# Mutating an antibody Fv against a HypC/HybG/HupF family chaperone

The target is a HypC/HybG/HupF family hydrogenase formation chaperone from Eubacteriales.

Target sequence: MCVALPGTVISCDGDSAVVDFSGNRVRAKTGLVDVAPGDKVLVHAGCVLQKMREEEAVELERLFKELGDVG

Starting Fv, with each chain numbered sequentially: VH: QVQLVQSGAEVKKPGASVKVSCKASGYTSKIYLINWMRQAPGQGLEWMGWILSYGGMKTYADKFQGRVTFTLDTSISTAYMELSRLRSDDTAVYYCARYEARKSPSDPIQDIWGQGTLVTVSS VL: DVVMTQSPLSLPVTLGQPASISCRSSQSLVNSNGNTNLHWYLQKPGQSPQLLIYLVSNRNSGVPDRFSGSGSGTDFTLKISRVEAEDVGVYYCMQRSLLPSTFGQGTKLEIK

The two are predicted to dock like this:
């Protein structure tokens, strides 16, 4: 089962971005979401769903780490 | 003081639907899970799934897939569980529980349950 | 799904005696992050469940030190060093290391 993951935008290229998930870098489609390097984003199924405030991204990362479901 | 208050008891006929509400107060975090559990009379606890406060993510236990829907209205801090096509063996007390990550490893975990909502399904 | 098996299911105890409840999981509960999300709940008569022990061995706020949790991997134990009247209720172990989250069957502790 795949849940959405918070990550950090590393670079942007057209309608996609490279997003870092704790050292694992993955390319995701940005669609209509404007992102820049350094932005925290929620990614699901290869797509950026939305930007996140940094505090909220940190909380979400900690929540999933404590649950152990995001691997 | 953190508190979850659930809607009142309901009596339903087989085939109907029920929607249980769970309102939170005293919370400051925007990132949390609302878990739903149920407990049939004289029986143990059964996990039904959870909804995340962010991104619309939810997980349903396989047993309830297709019959249960979780929603969350963050503007009024209220979660909802709707169970459709009710059967007599859906008679149970339904609980919501809020889980959020600790702010520091030394903080105690917060895992607070609502008071429960009895749903009785009888013909 | 991870099956959580509690033993015993019924636990009559004389006041002041120790009590021990076993919980065994069908799979290891140690996740890739090193956490073991194994928790114990107490449901007192007429009340909703309340968190007693989290992450195997940590007492929740307000829980007396006569309660202790231990174990690893697949085998876990809740101990009460001296049972008091307010300890009556049903004890559940629960795991949330693996989806779906699952509970043990419950252990009903009674004063005999």

All structures and changes in binding described here are computed predictions, and none has been measured.

## Round 1: heavy M57Q

Heavy M57, in CDR-H2, rests against target V3, A4 and F64. With glutamine here, predicted binding is improved, and the variant becomes the current lead.

Heavy Q57 leaves target F64 but stays against V3 and A4, adding a hydrogen bond to the A4 backbone. Methionine has no amide to offer this loop, and the new bond probably outweighs the lost packing, which includes heavy L33 with target L67 and light L99 with target D69.

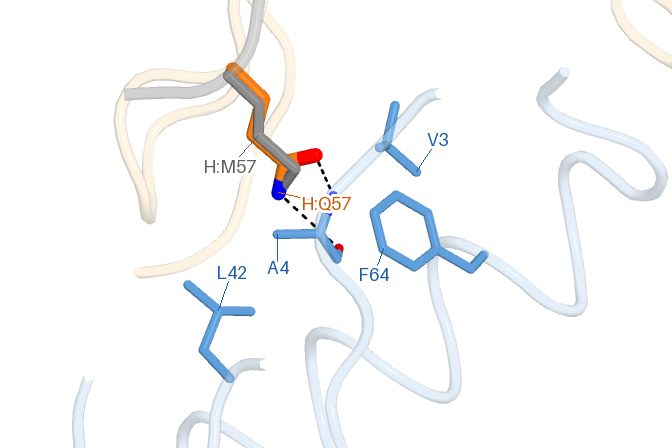
Heavy M57Q, with the old side chain in gray, the new one in orange, and target V3, A4, L42 and F64 in blue. Here and below, any dashes link polar atoms that lie close in one sampled model; some don't hold up in repeat predictions, and the text doesn't count them.

## Round 2: heavy E100T

Heavy E100, in CDR-H3, only grazes target E66. The threonine variant scores below the current lead and is set aside.

Heavy T100 makes no lasting contact with the target, and heavy I31 loses its packing against target E56. Glutamate may help shape the antibody's own loop, though the contacts do not establish this.

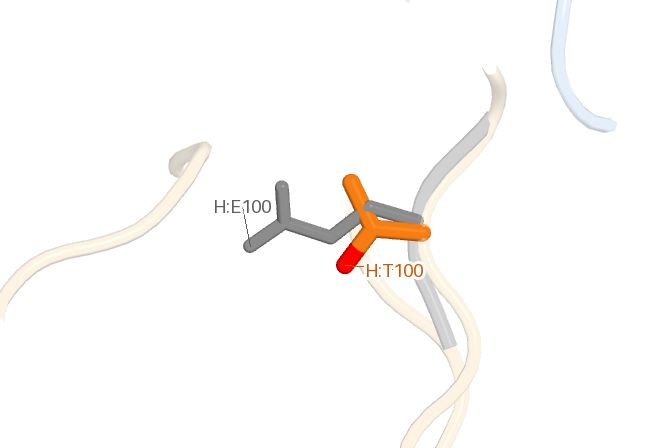
Heavy E100T, with no target residue near enough to be drawn.

## Round 3: light S97Y

In CDR-L3, light S97 makes faint contact with target L67 and D69. Tyrosine brings a predicted loss, so serine stays.

Despite its size, the ring only brushes target G68, D69 and V70. It may add bulk beside this target loop without finding a surface to settle against.

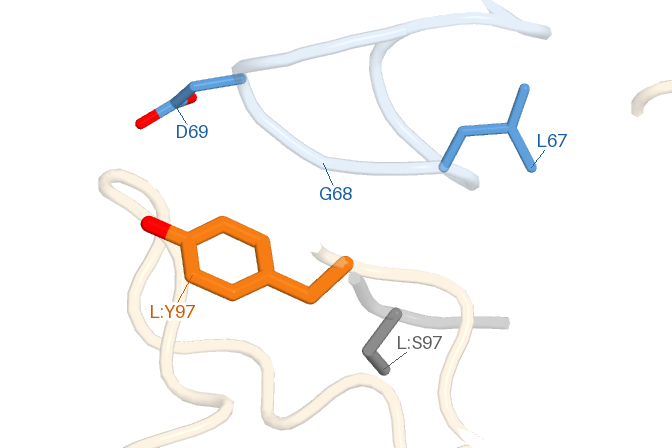
Light S97Y beside target L67, G68 and D69.

## Round 4: light L99M

In the current lead, light L99 of CDR-L3 lies against target V70. Predicted binding is essentially unchanged by methionine, and leucine is retained.

Light M99 meets target G71 instead. One hydrophobic side chain seems to replace another, trading contacts of similar worth at the end of the target chain.

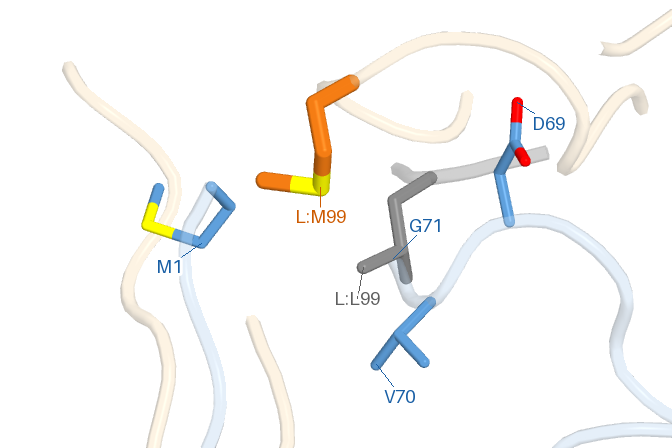
Light L99M with target M1, D69, V70 and G71.

## Round 5: heavy I31V

Heavy I31, in CDR-H1, sits against E56, E59 and L60 on the target helix. Shortening it to valine reduces predicted binding, and the mutation is dropped.

Valine reaches the same residues, but the hydrogen bond from heavy Y54 to target Q50 disappears. Isoleucine's particular size and shape may seat the helix in a way that supports this neighboring bond.

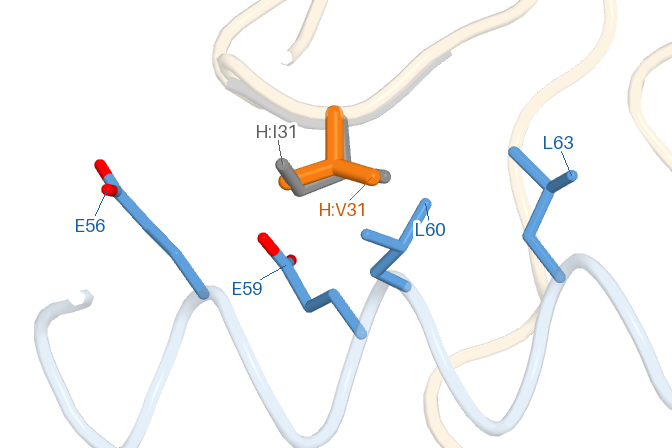
Heavy I31V alongside target E56, E59, L60 and L63.

## Round 6: heavy G55A

Heavy G55, in CDR-H2, has only a glancing contact with L42 on a target strand. The alanine variant scores above the current lead and takes its place.

Heavy A55 still just skims target L42. Elsewhere, heavy I31 gains a backbone hydrogen bond to target E59 and loses its packing against E56. Alanine allows fewer backbone conformations than glycine, so the benefit may come from a steadier loop.

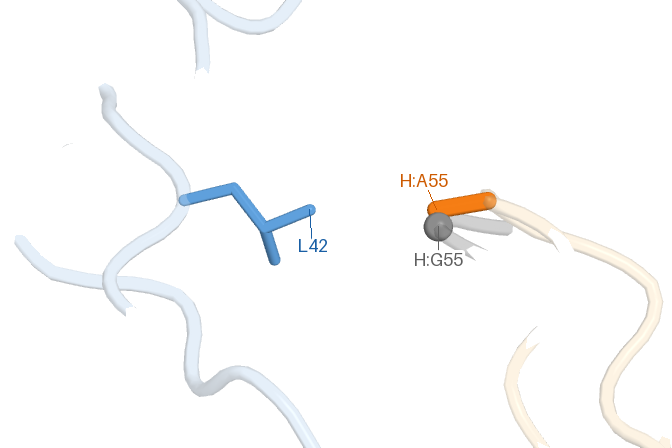
Heavy G55A near target L42.

## Round 7: heavy I31Y

Heavy I31 now lies against target E59 and L60 and makes its backbone hydrogen bond to E59. Tyrosine causes a large predicted loss, and isoleucine remains.

The modelled arrangement is too uncertain for new contacts to be assigned. A bulky ring may not fit against the helix. Together with the valine result, this suggests a space closely matched to isoleucine.

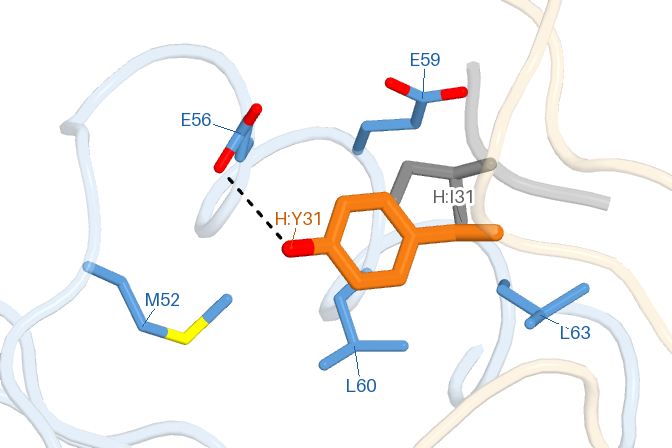
Heavy I31Y with target M52, E56, E59, L60 and L63.

## Round 8: light N37L

Light N37, in CDR-L1, hydrogen-bonds to the backbone of target E66. Predicted binding is reduced with leucine, so the current lead stands.

Leucine touches target G68, but its side chain cannot form the bond. Heavy Y99 gains packing against target E66, while heavy L33 parts from target L63. Hydrogen bonds from heavy I31 to target E59 and from light N31 to the target L67 backbone also vanish. The asparagine amide probably anchors the end of the helix, with effects across the interface.

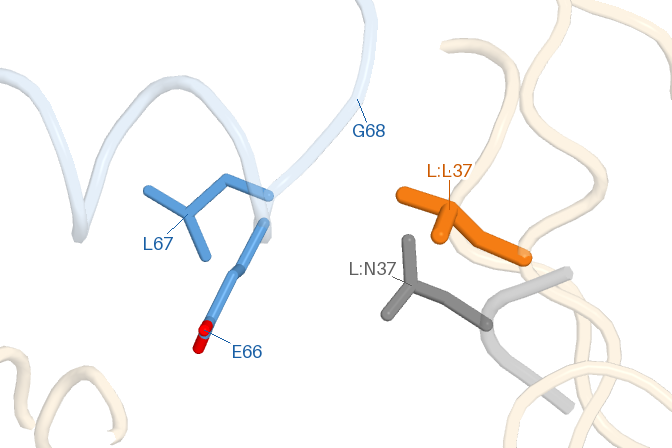
Light N37L next to target E66, L67 and G68.

## Round 9: heavy Y54F

Heavy Y54, in CDR-H2, nestles among target L42, M52 and E56 and hydrogen-bonds to Q50. Phenylalanine, which lacks the hydroxyl, scores below the current lead and is not kept.

The ring retains its neighbors and still touches target Q50, but without the hydrogen bond. Light N35 gains a bond to the target K65 backbone, which apparently does not compensate. The hydroxyl therefore seems to contribute beyond what the ring provides.

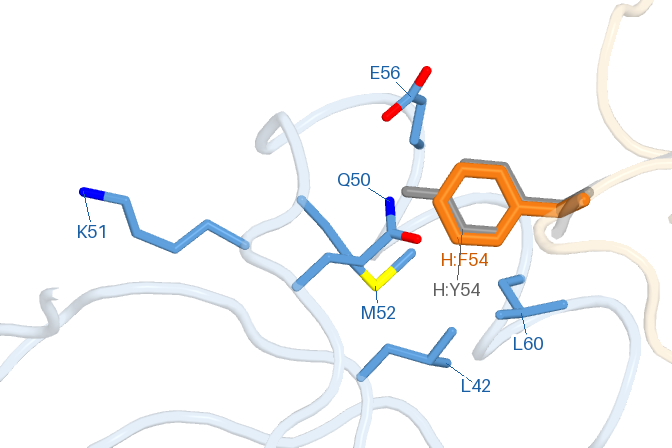
Heavy Y54F among target L42, Q50, K51, M52, E56 and L60.

## Round 10: heavy E100H

Heavy E100 still has only marginal contact with target E66. The result for histidine is a predicted loss, and glutamate stays.

Heavy H100 lightly brushes target L63 and E66. Heavy L33 loses its packing against target L63, and hydrogen bonds are lost from heavy I31 to target E59 and from light N35 to the target E66 backbone. Threonine and histidine both remove a negative charge, which may help organize CDR-H3 and its surroundings.

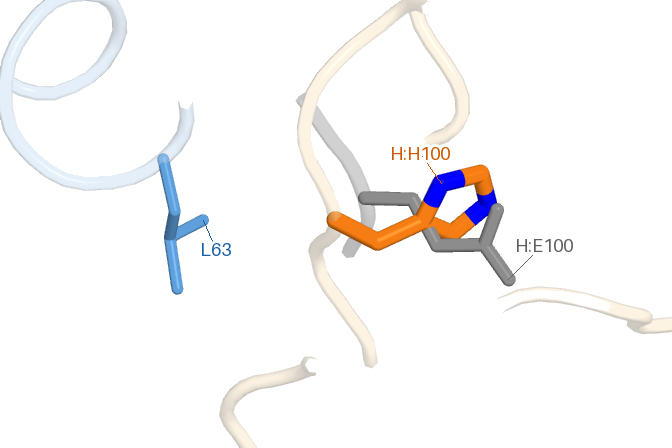
Heavy E100H near target L63.

## Round 11: heavy S29H

Heavy S29, in CDR-H1, is just within reach of target E59 in the current lead. Histidine reduces predicted binding and is discarded.

Heavy H29 has no consistent target partner, and other contacts shift. Heavy I31 regains target E56 but loses its bond to E59, and the backbone bond of heavy R102 moves from target E66 to R62. Light N35 gains a bond to the target K65 backbone as light N31 loses its bond to target L67. A small side chain may simply fit better beside the helix.

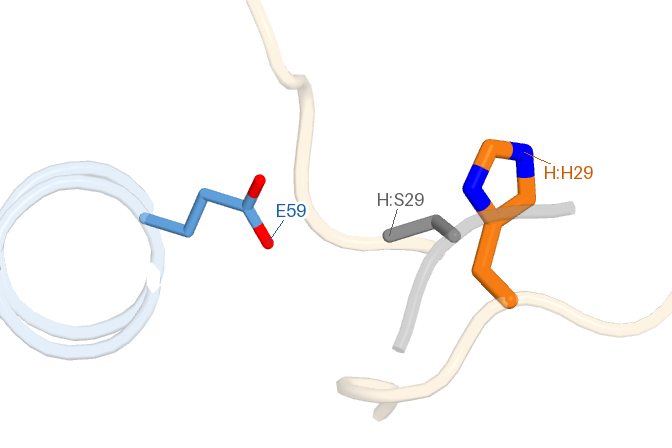
Heavy S29H beside target E59.

## Round 12: light P100S

Light P100, in CDR-L3, makes no persistent contact with the target. Serine yields a predicted gain and joins heavy G55A + M57Q in the current lead.

Light S100 does not engage the target either. However, nearby light L98 now rests against target V3 and F64, and light N37 gains a hydrogen bond to the target L67 backbone, while a bond from light S32 to target D69 is lost. Removing proline's ring constraint plausibly lets the loop bring its leucine onto a hydrophobic patch.

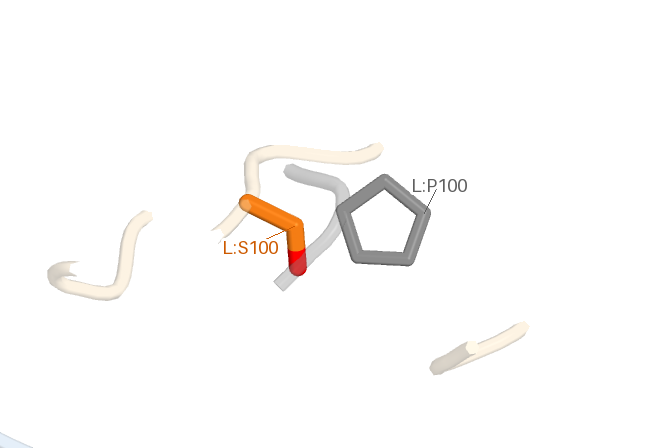
Light P100S, with no target residue close enough to appear.

## Round 13: heavy R102K

Heavy R102, in CDR-H3, engages target E66 through packing, a salt bridge and a backbone hydrogen bond. Lysine scores about level with the current lead, which keeps its arginine.

Heavy K102 retains only the backbone bond, and heavy A101 shifts its packing from target R62 to E66. The salt bridge may add little, or lysine's positive charge may still complement the glutamate from farther away.

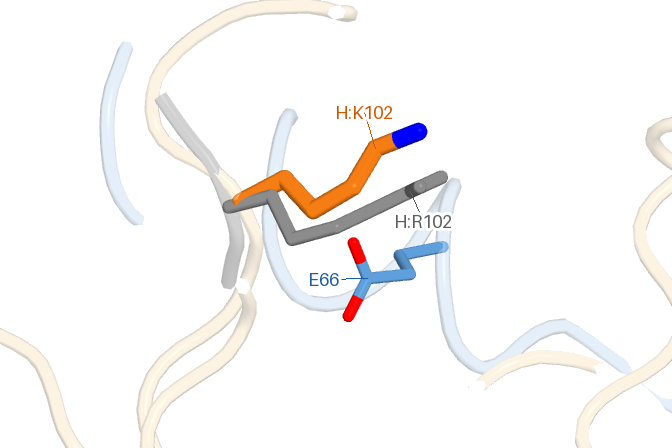
Heavy R102K with target E66.

## Round 14: heavy Q57F

Heavy Q57 lies against target A4 and hydrogen-bonds to its backbone. With phenylalanine, predicted binding is reduced, so glutamine is retained.

The ring contacts target A4, H44 and L49, but the hydrogen bond is gone. Both methionine and phenylalanine score below glutamine, which suggests that pairing with the target backbone matters more here than hydrophobic contact.

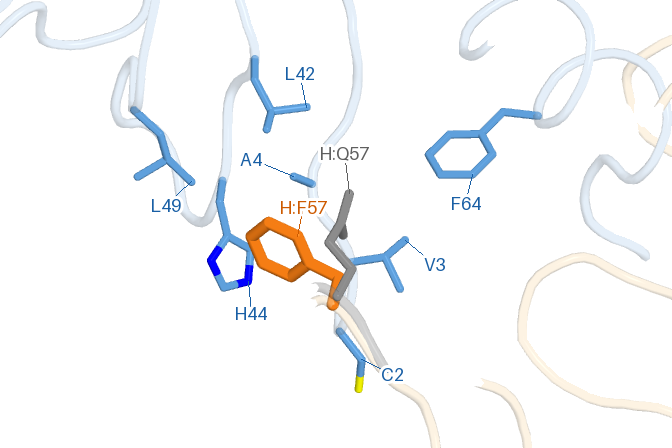
Heavy Q57F among target C2, V3, A4, L42, H44, L49 and F64.

## Round 15: heavy L52F

Heavy L52, in CDR-H2, fits against target L60 and F64 on the hydrophobic face of the helix. The phenylalanine variant scores far below the current lead and is set aside.

Heavy F52 keeps target F64 but exchanges L60 for L63, while light L98 loses target V3 and picks up G68. Both side chains are hydrophobic, so shape is the likely problem: the larger, flat ring may push the helix out of position.

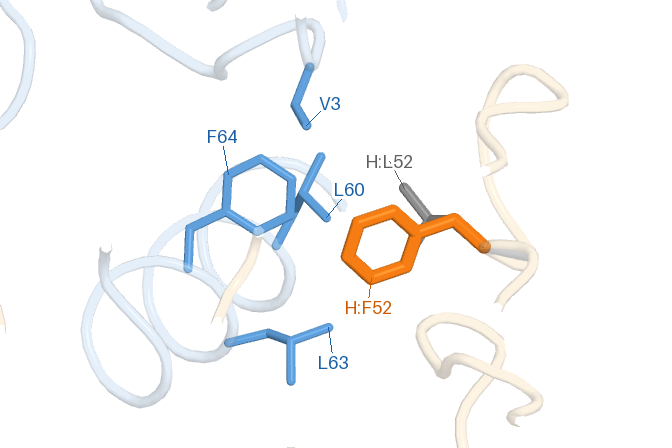
Heavy L52F with target V3, L60, L63 and F64.

## The design with heavy G55A + heavy M57Q + light P100S

The best design overall is the one from round 12, and its predicted binding is greatly improved over the start. Its interface is modelled with confidence.

Final sequence: VH: QVQLVQSGAEVKKPGASVKVSCKASGYTSKIYLINWMRQAPGQGLEWMGWILSYAGQKTYADKFQGRVTFTLDTSISTAYMELSRLRSDDTAVYYCARYEARKSPSDPIQDIWGQGTLVTVSS VL: DVVMTQSPLSLPVTLGQPASISCRSSQSLVNSNGNTNLHWYLQKPGQSPQLLIYLVSNRNSGVPDRFSGSGSGTDFTLKISRVEAEDVGVYYCMQRSLLSSTFGQGTKLEIK

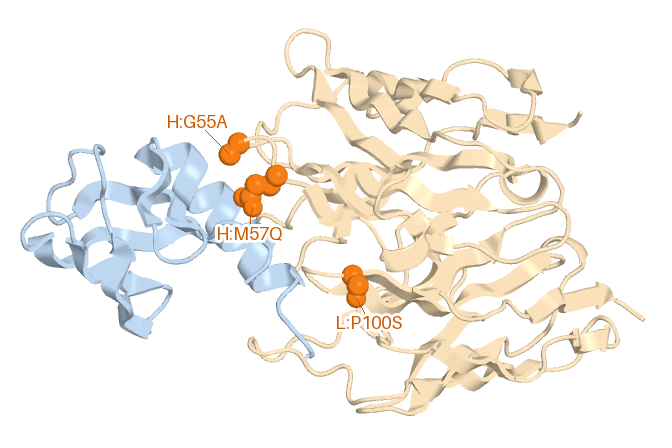
The whole final complex, with the target in pale blue, the binder in pale orange, and the side chains of heavy G55A + heavy M57Q + light P100S as orange spheres.

## What this target wants from a binder

The predictions favor closely fitted hydrophobic side chains along the target helix at L60, L63, F64 and L67. Heavy I31, L33, L52 and Y99 and light L98 cover this face. Medium-sized aliphatic residues suit heavy positions 31 and 52, where the aromatic replacements bring the largest predicted losses, and valine appears too small at heavy 31.

Around that core, the predictions favor hydrogen-bonding side chains: glutamine at heavy 57 for the target A4 backbone, tyrosine at heavy 54 for target Q50, and asparagine at light 37 for the backbone of target E66 and L67. Nonpolar replacements at these positions are best avoided, even when they add packing.

Residues with little direct contact also count, probably through loop shape. The predictions prefer alanine at heavy 55, glutamate at heavy 100, and serine at heavy 29, light 97 and light 100. They leave more freedom at heavy 102, which accepts arginine or lysine, and at light 99, which accepts leucine or methionine.